Engineer: The target is Pleckstrin homology domain-containing family J member 1.

Target sequence: MRYNEKELQALSRQPAEMAAELGMRGPKKGSVVKRRLVKLVVNFLFYFRTDEAEPVGALLLEHCRVTQEEPSGFSISFLEDPERKYHFECCSEEQCQEWMAALRRARWVTSSCGGASSSTGMRSRR

Starting nanobody sequence: EVQLVESGGGVVQPGGSLRLSCAASGFTLSDWYMYWYRQAAGIERELIASISYSGRTYYADSVKGRFTISRDNSENTMYLQMNSLRAEDTGLYYCVKGTGYFDFKYPSADVWGQGTLVTVSS

In silico complex, binder last:
């Protein structure tokens, strides 16, 4: 599913499944942690400067891995571009677990859309 | 079917100015992050400027204050005004369409134009 930036900005204003101010660091070498408002909407993770309504960026949660890096920190990396890795700092272990669970569920949304595919390799585990 | 056609390159003396144009077809240019990259001989392609849907701009330090990115939505065209040109600005300049999301420190390029050559020589 491809969205242009205009469509993504509109989507970023929809009600979020989850939103919080988190520390966030991008994939570039030498990046520093910055405070961001982070919003999960469907399978997009939007991030904003804390005093602005326009998103700084949006990550499509497809073909990605959510990994715990520290008790209160996690990362999102992308299978097709392993160098593209974003790190997040939560305020507690509980918040970190909640975010990782939500992000992992969001990856699932696109595979359950009743498309053509019939992956009957159905999940016996939840 | 998405196409980007750059024009306006040429030979100019140091201190001179050029205006590059990028005509887009197959999509609405103003709905996407758009970029200018350049490539000098023997160097990797370098992001030099970008413009967002809302008109927010970014410039590399090497061109900040001398180059201005802009667009004309009614003509579906993006521009790069280059002033105070230097010999090190010589290179092939590319217009680039983004993939629909943006991280200004890690752009995601989708479609590239063919490039237009800028030569700054004394």
């Amino acid at each position: 599913m491809r969205y242009n930036e205009k469509e993504l900005q509109a989507l970023s204003r929809q009600p979020a499944e989850m939103a919080a101010e988190l520390g966030m660091r991008g994939p570039k070498k030498g990046s520093v942690v910055k405070r961001r408002l982070v919003k999960l909407v469907v399978n997009f993770l939007f991030y904003f400067r804390t005093d602005e309504a326009e998103p700084v960026g949006a990550l499509l949660l497809e073909h990605c891995r959510v990994t715990q890096e520290e008790p209160s920190g996690f990362s999102i990396s992308f299978l097709e571009d392993p160098e593209r890795k974003y790190h997040f700092e939560c305020c507690s272990e509980e918040q970190c677990q909640e975010w990782m669970a939500a992000l992992r569920r969001a990856r699932w949304v696109t595979s359950s859309c009743g498309g053509a595919s019939s992956s009957t390799g159905m999940r016996s585990r939840r | 079917e998405v196409q980007l056609v750059e024009s306006g390159g040429g030979v100019v003396q140091p201190g001179g100015s050029l205006r590059l144009s990028c005509a887009a077809s197959g999509f609405t240019l103003s709905d996407w992050y758009m970029y200018w990259y350049r490539q000098a001989a023997g160097i990797e392609r370098e992001l030099i400027a970008s413009i967002s849907y809302s008109g927010r701009t970014y410039y590399a330090d090497s061109v900040k204050g001398r180059f201005t990115i802009s667009r004309d939505n009614s003509e579906n065209t993006m521009y790069l005004q280059m002033n105070s040109l230097r010999a090190e600005d010589t290179g092939l300049y590319y217009c680039v369409k983004g993939t629909g999301y943006f991280d200004f420190k890690y752009p995601s390029a989708d479609v590239w134009g063919q490039g237009t050559l800028v030569t700054v020589s004394s």

All structures and binding effects discussed here are computed, not measured.

What does R56->S do in the nanobody's CDR2?

Analyst: It is predicted to weaken binding, so the starting design remains the parent sequence. Binder R56 forms salt bridges with target E52 and E54, which probably outweigh its closeness to the positive target R49. Serine cannot supply that charge, and the variant has no reliable modelled position.

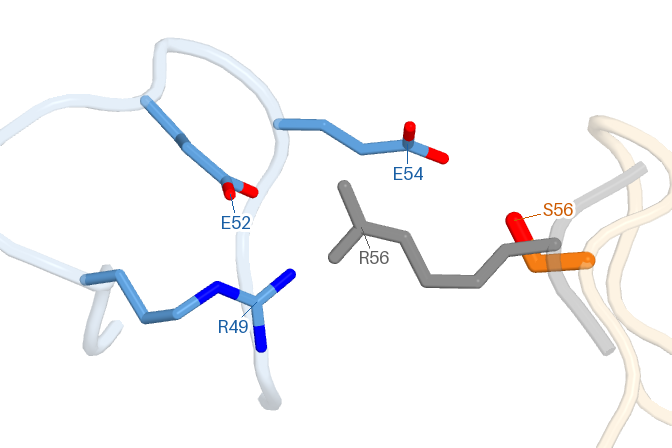
R56->S beside target R49, E52 and E54, with the old side chain gray, the new one orange and target residues blue. Only one of the repeated predictions is pictured each time, with dashes for its possible hydrogen bonds; the discussion ignores those that don't recur across predictions.

Engineer: And F104->E in CDR3?

Analyst: This mutation is predicted to strengthen binding greatly and joins the parent sequence. Phenylalanine rests against target V56, whereas glutamate forms a salt bridge with target R49. Pairing that charge appears more valuable than the hydrophobic contact.

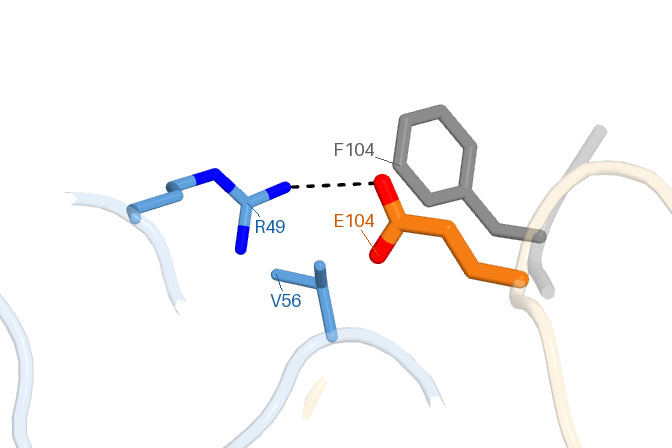
F104->E with target R49 and V56.

Engineer: What about D31->N + F102->R, in CDR1 and CDR3?

Analyst: The pair is predicted to weaken binding sharply and is dropped. Binder D31 lies against target N4 and K6, while binder F102 nestles among target E5, L8 and P55 through A58. The variant cannot be placed with confidence. Arginine may suit that largely nonpolar patch poorly, but neither mutation is isolated.

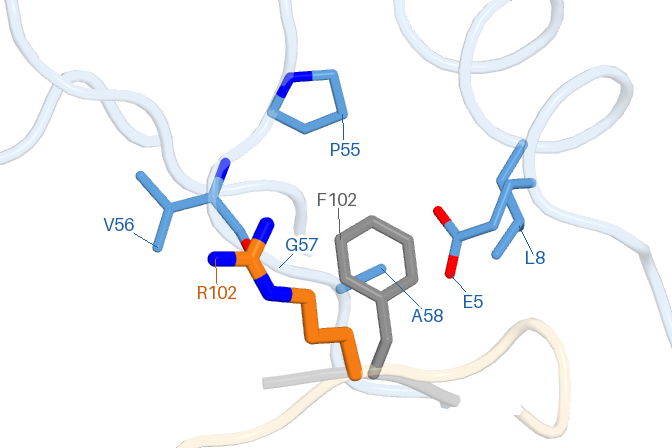
F102->R among target E5, L8 and P55 through A58.

Engineer: How does T99->G + G100->Y fare in CDR3?

Analyst: It is predicted to strengthen binding substantially, and both mutations carry forward. The old residues only graze the target around Y3, as does the new G99. Binder Y100 now leans on target R2, although binder D103 loses a hydrogen bond to target Y86. Aromatic rings pair well with arginine, and glycine may help the loop adjust, but the gain belongs to the pair.

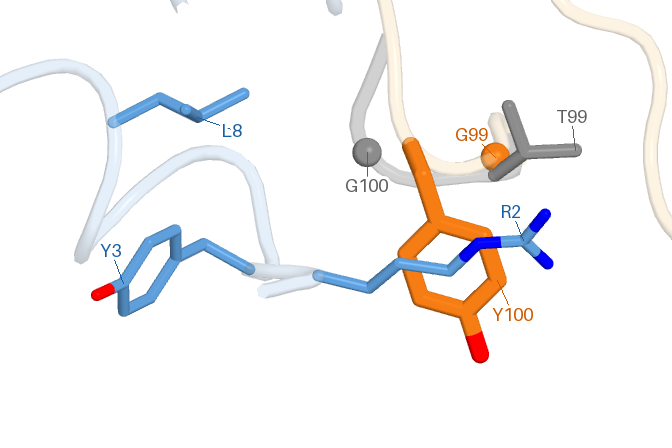
T99->G + G100->Y near target R2, Y3 and L8.

Engineer: What happens with Y53->R in CDR2?

Analyst: Binding is predicted to weaken greatly, so tyrosine stays. Both residues contact target E5 and K6 and make a backbone hydrogen bond to E5. Arginine, however, brings a positive charge near K6, making repulsion a plausible cause.

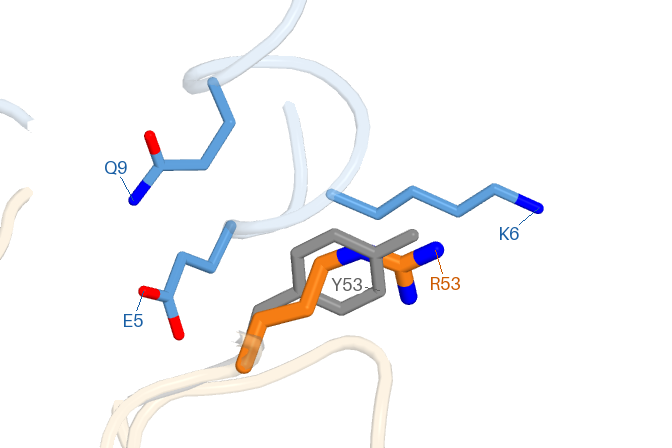
Y53->R beside target E5, K6 and Q9.

Engineer: And F102->I in CDR3?

Analyst: Predicted binding is essentially unchanged, and the parent sequence keeps phenylalanine. Isoleucine gives up target P55 and V56 but retains E5, L8, G57 and A58, including the backbone hydrogen bond with A58. Binder D103 shifts its hydrogen bond from target Y47 to Y86. A smaller hydrophobic side chain seems sufficient at 102.

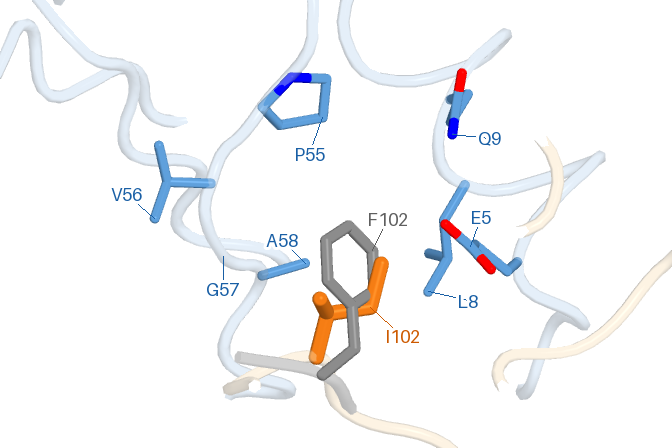
F102->I among target E5, L8 and P55 through A58.

Engineer: What of S54->M + D103->S, in CDR2 and CDR3?

Analyst: Together they are predicted to weaken binding, and neither is kept. Methionine trades serine's hydrogen bond to target E54 for packing against target Q9 and E54. Binder S103 still hydrogen-bonds to target Y47 but lacks aspartate's packing there. Either loss could matter.

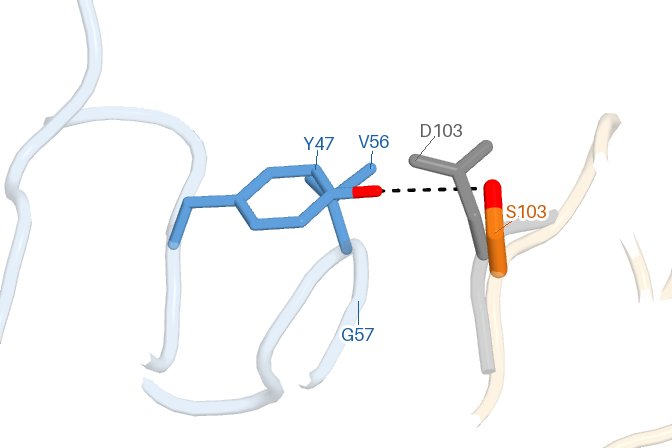
D103->S with target Y47, V56 and G57.

Engineer: How about W32->Y + Y100->V, in CDR1 and CDR3?

Analyst: This variant is predicted to weaken binding and is set aside. Either aromatic residue at binder position 32 meets target N4, while V100 contacts target L60 instead of R2. Binder R56 also stops packing against target E54. Losing the ring beside R2 is a possible explanation, though not an isolated one.

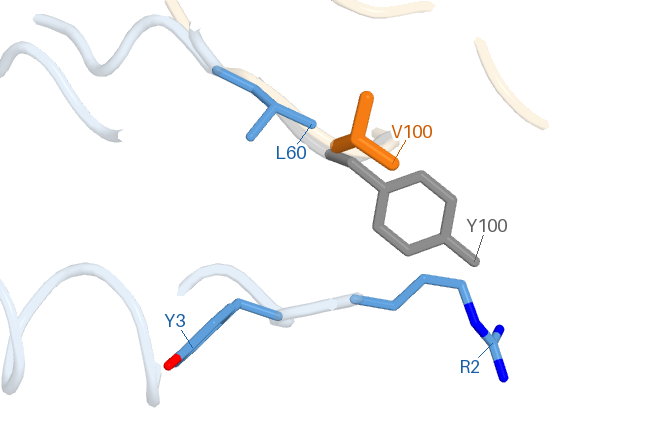
Y100->V near target R2, Y3 and L60.

Engineer: What does D31->N + Y58->H do, in CDR1 and CDR2?

Analyst: It is predicted to strengthen binding and becomes the parent sequence. Binder N31 preserves the packing against target N4 and K6 and the backbone hydrogen bonds with E5 and K6. Binder Y58 only brushes target K28, and histidine makes no lasting contact. These contacts do not explain the gain, but tolerance of N31 here points toward F102->R as the earlier problem.

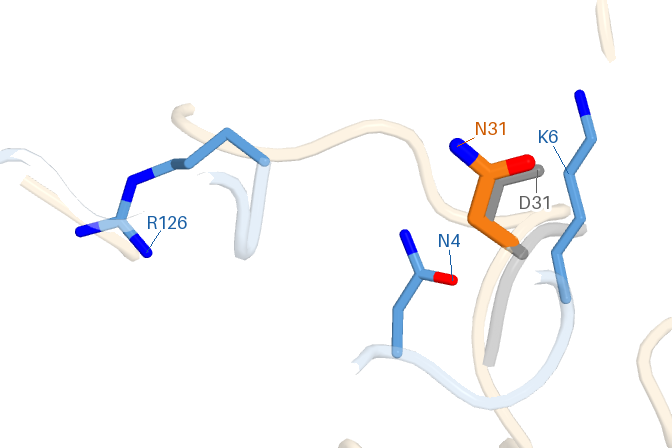
D31->N with target N4, K6 and R126.

Engineer: And Y33->N in CDR1?

Analyst: That is predicted to weaken binding severely, so Y33 remains. Asparagine keeps both the packing and the backbone hydrogen bond with target E5, but binder Y53 loses its own bond to E5. The ring at 33 may therefore help position the neighboring loop.

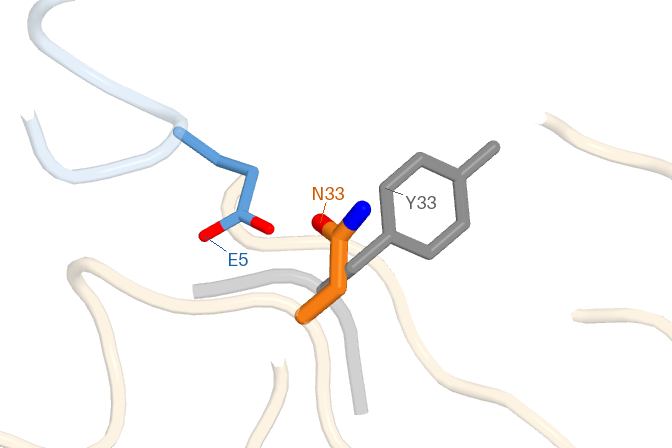
Y33->N beside target E5.

Engineer: What comes of G26->S + D103->F, in CDR1 and CDR3?

Analyst: Binding is predicted to weaken greatly, and the parent sequence stands. Binder G26 only skims target R126, whereas binder D103 lies against target Y47 and hydrogen-bonds to it. No dependable arrangement emerges for the variant. Phenylalanine's bulk and nonpolar ring may be responsible, though losing glycine could also disturb CDR1.

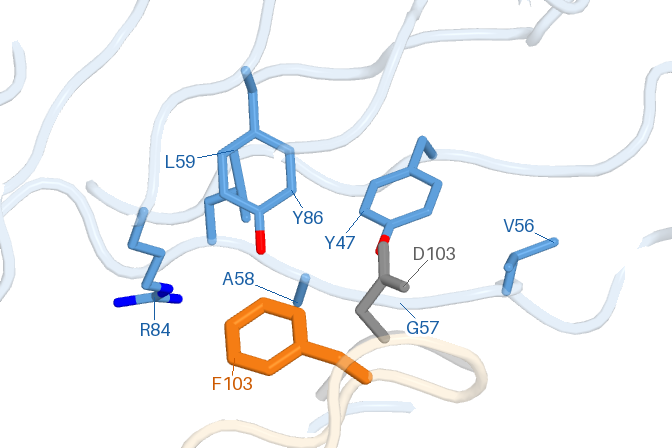
D103->F near target Y47, V56 through L59, R84 and Y86.

Engineer: How does Y53->R fare on the current parent sequence?

Analyst: Again it is predicted to weaken binding sharply and is rejected. Tyrosine contacts target E5 and K6, while this time arginine leaves the binder's placement uncertain. That is consistent with a positive charge being unwelcome near K6.

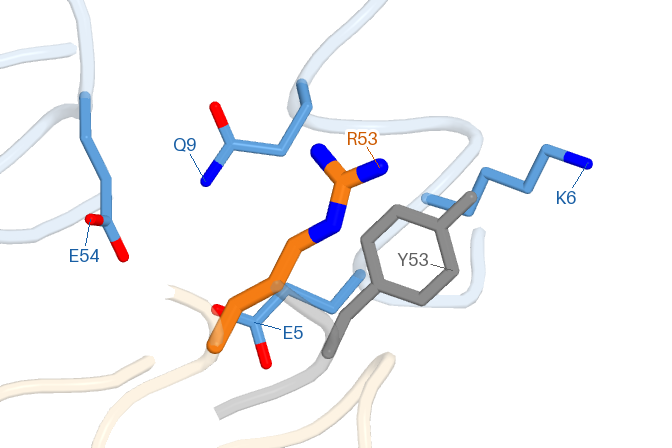
Y53->R with target E5, K6, Q9 and E54.

Engineer: What about E104->F + K105->D in CDR3?

Analyst: The combination is predicted to weaken binding and is not retained. Binder D105 gains a salt bridge with target K28, which lysine hardly reaches. However, binder F104 loses the salt bridge with target R49 and the backbone hydrogen bond with V56. Given the earlier result for F104->E alone, the new charge pair probably fails to repay that loss.

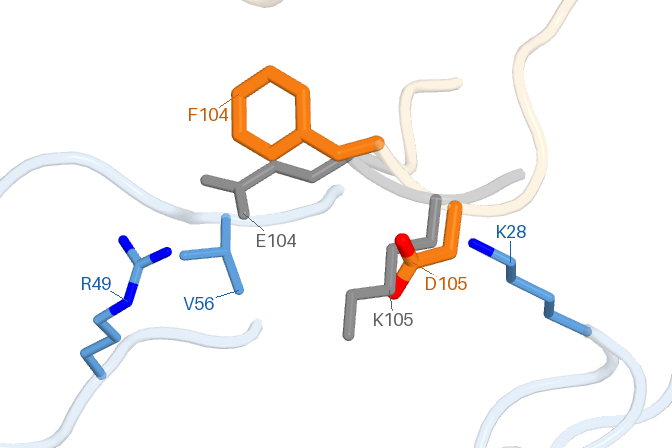
E104->F + K105->D beside target K28, R49 and V56.

Engineer: And Y100->S + E104->F in the same loop?

Analyst: These are predicted to weaken binding greatly, so neither carries forward. Serine leaves target R2 for glancing contacts with L8, F44 and L60. Phenylalanine rests on target V56 without the R49 salt bridge or the backbone bond. Binder Y106 also loses its hold on target D81 and R84 while gaining contacts elsewhere. The losses may add up.

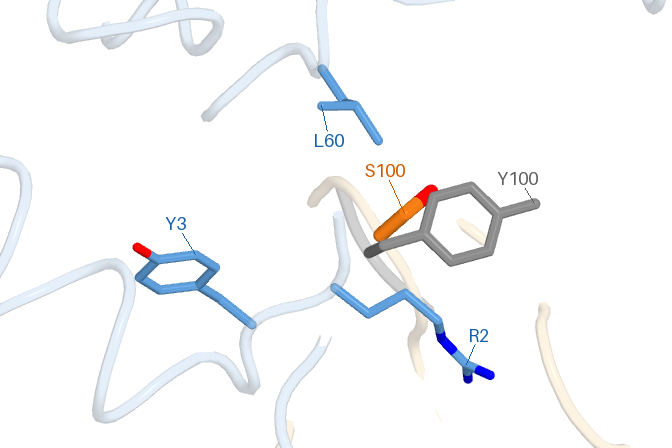
Y100->S near target R2, Y3 and L60.

Engineer: What happens with Y53->E + D103->W, in CDR2 and CDR3?

Analyst: The variant is predicted to weaken binding substantially and is discarded. The binder sits differently, with its E53 away from target E5 and K6 and only grazing R2. Binder W103 takes over much of the patch that F102 occupies in the parent sequence, including the backbone bond with target A58. Its broad contact apparently does not compensate for the rearrangement.

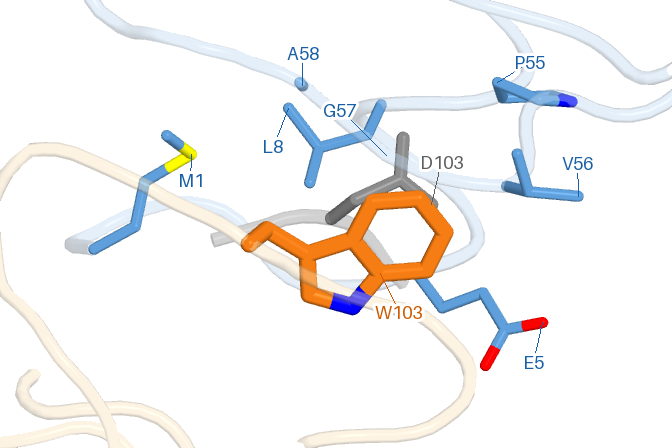
D103->W, with the old binder overlaid on the new pose, among target M1, E5, L8 and P55 through A58.

Engineer: Which design comes out best overall?

Analyst: The one carrying D31->N + Y58->H + T99->G + G100->Y + F104->E. It is predicted to bind far more strongly than the start, with a confidently modelled interface.

Its sequence: EVQLVESGGGVVQPGGSLRLSCAASGFTLSNWYMYWYRQAAGIERELIASISYSGRTHYADSVKGRFTISRDNSENTMYLQMNSLRAEDTGLYYCVKGGYYFDEKYPSADVWGQGTLVTVSS

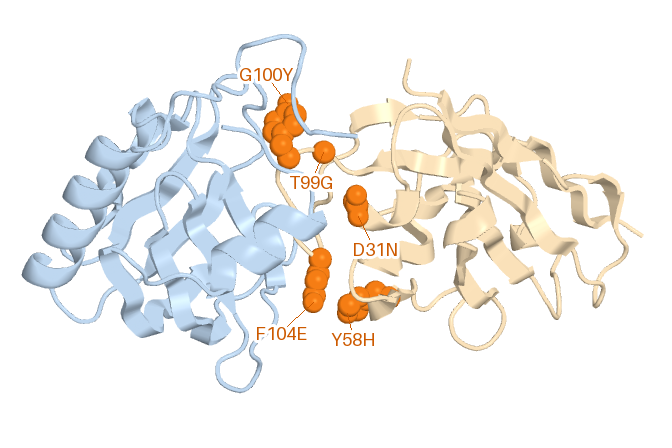
The whole final complex, with the target pale blue, the binder pale orange and side chains that differ from the start as orange spheres.

Engineer: What does this target want from a binder?

Analyst: In CDR3, the predictions favor glutamate at 104 to pair with target R49, and a hydrophobic residue at 102, either phenylalanine or isoleucine, against target L8 and A58. Paired mutations also suggest glycine at 99, tyrosine at 100 beside target R2, and aspartate at 103 for target Y47.

In CDR1 and CDR2, they favor tyrosines at 33 and 53 around target E5, backbone hydrogen bonding from 31, and arginine at 56 facing target E52 and E54, perhaps helped by serine at 54.

They argue against arginine at 53, asparagine at 33 and removing the charge at 56 or 104. Less certainly, they disfavor arginine at 102, small side chains at 100 and bulky aromatics at 103.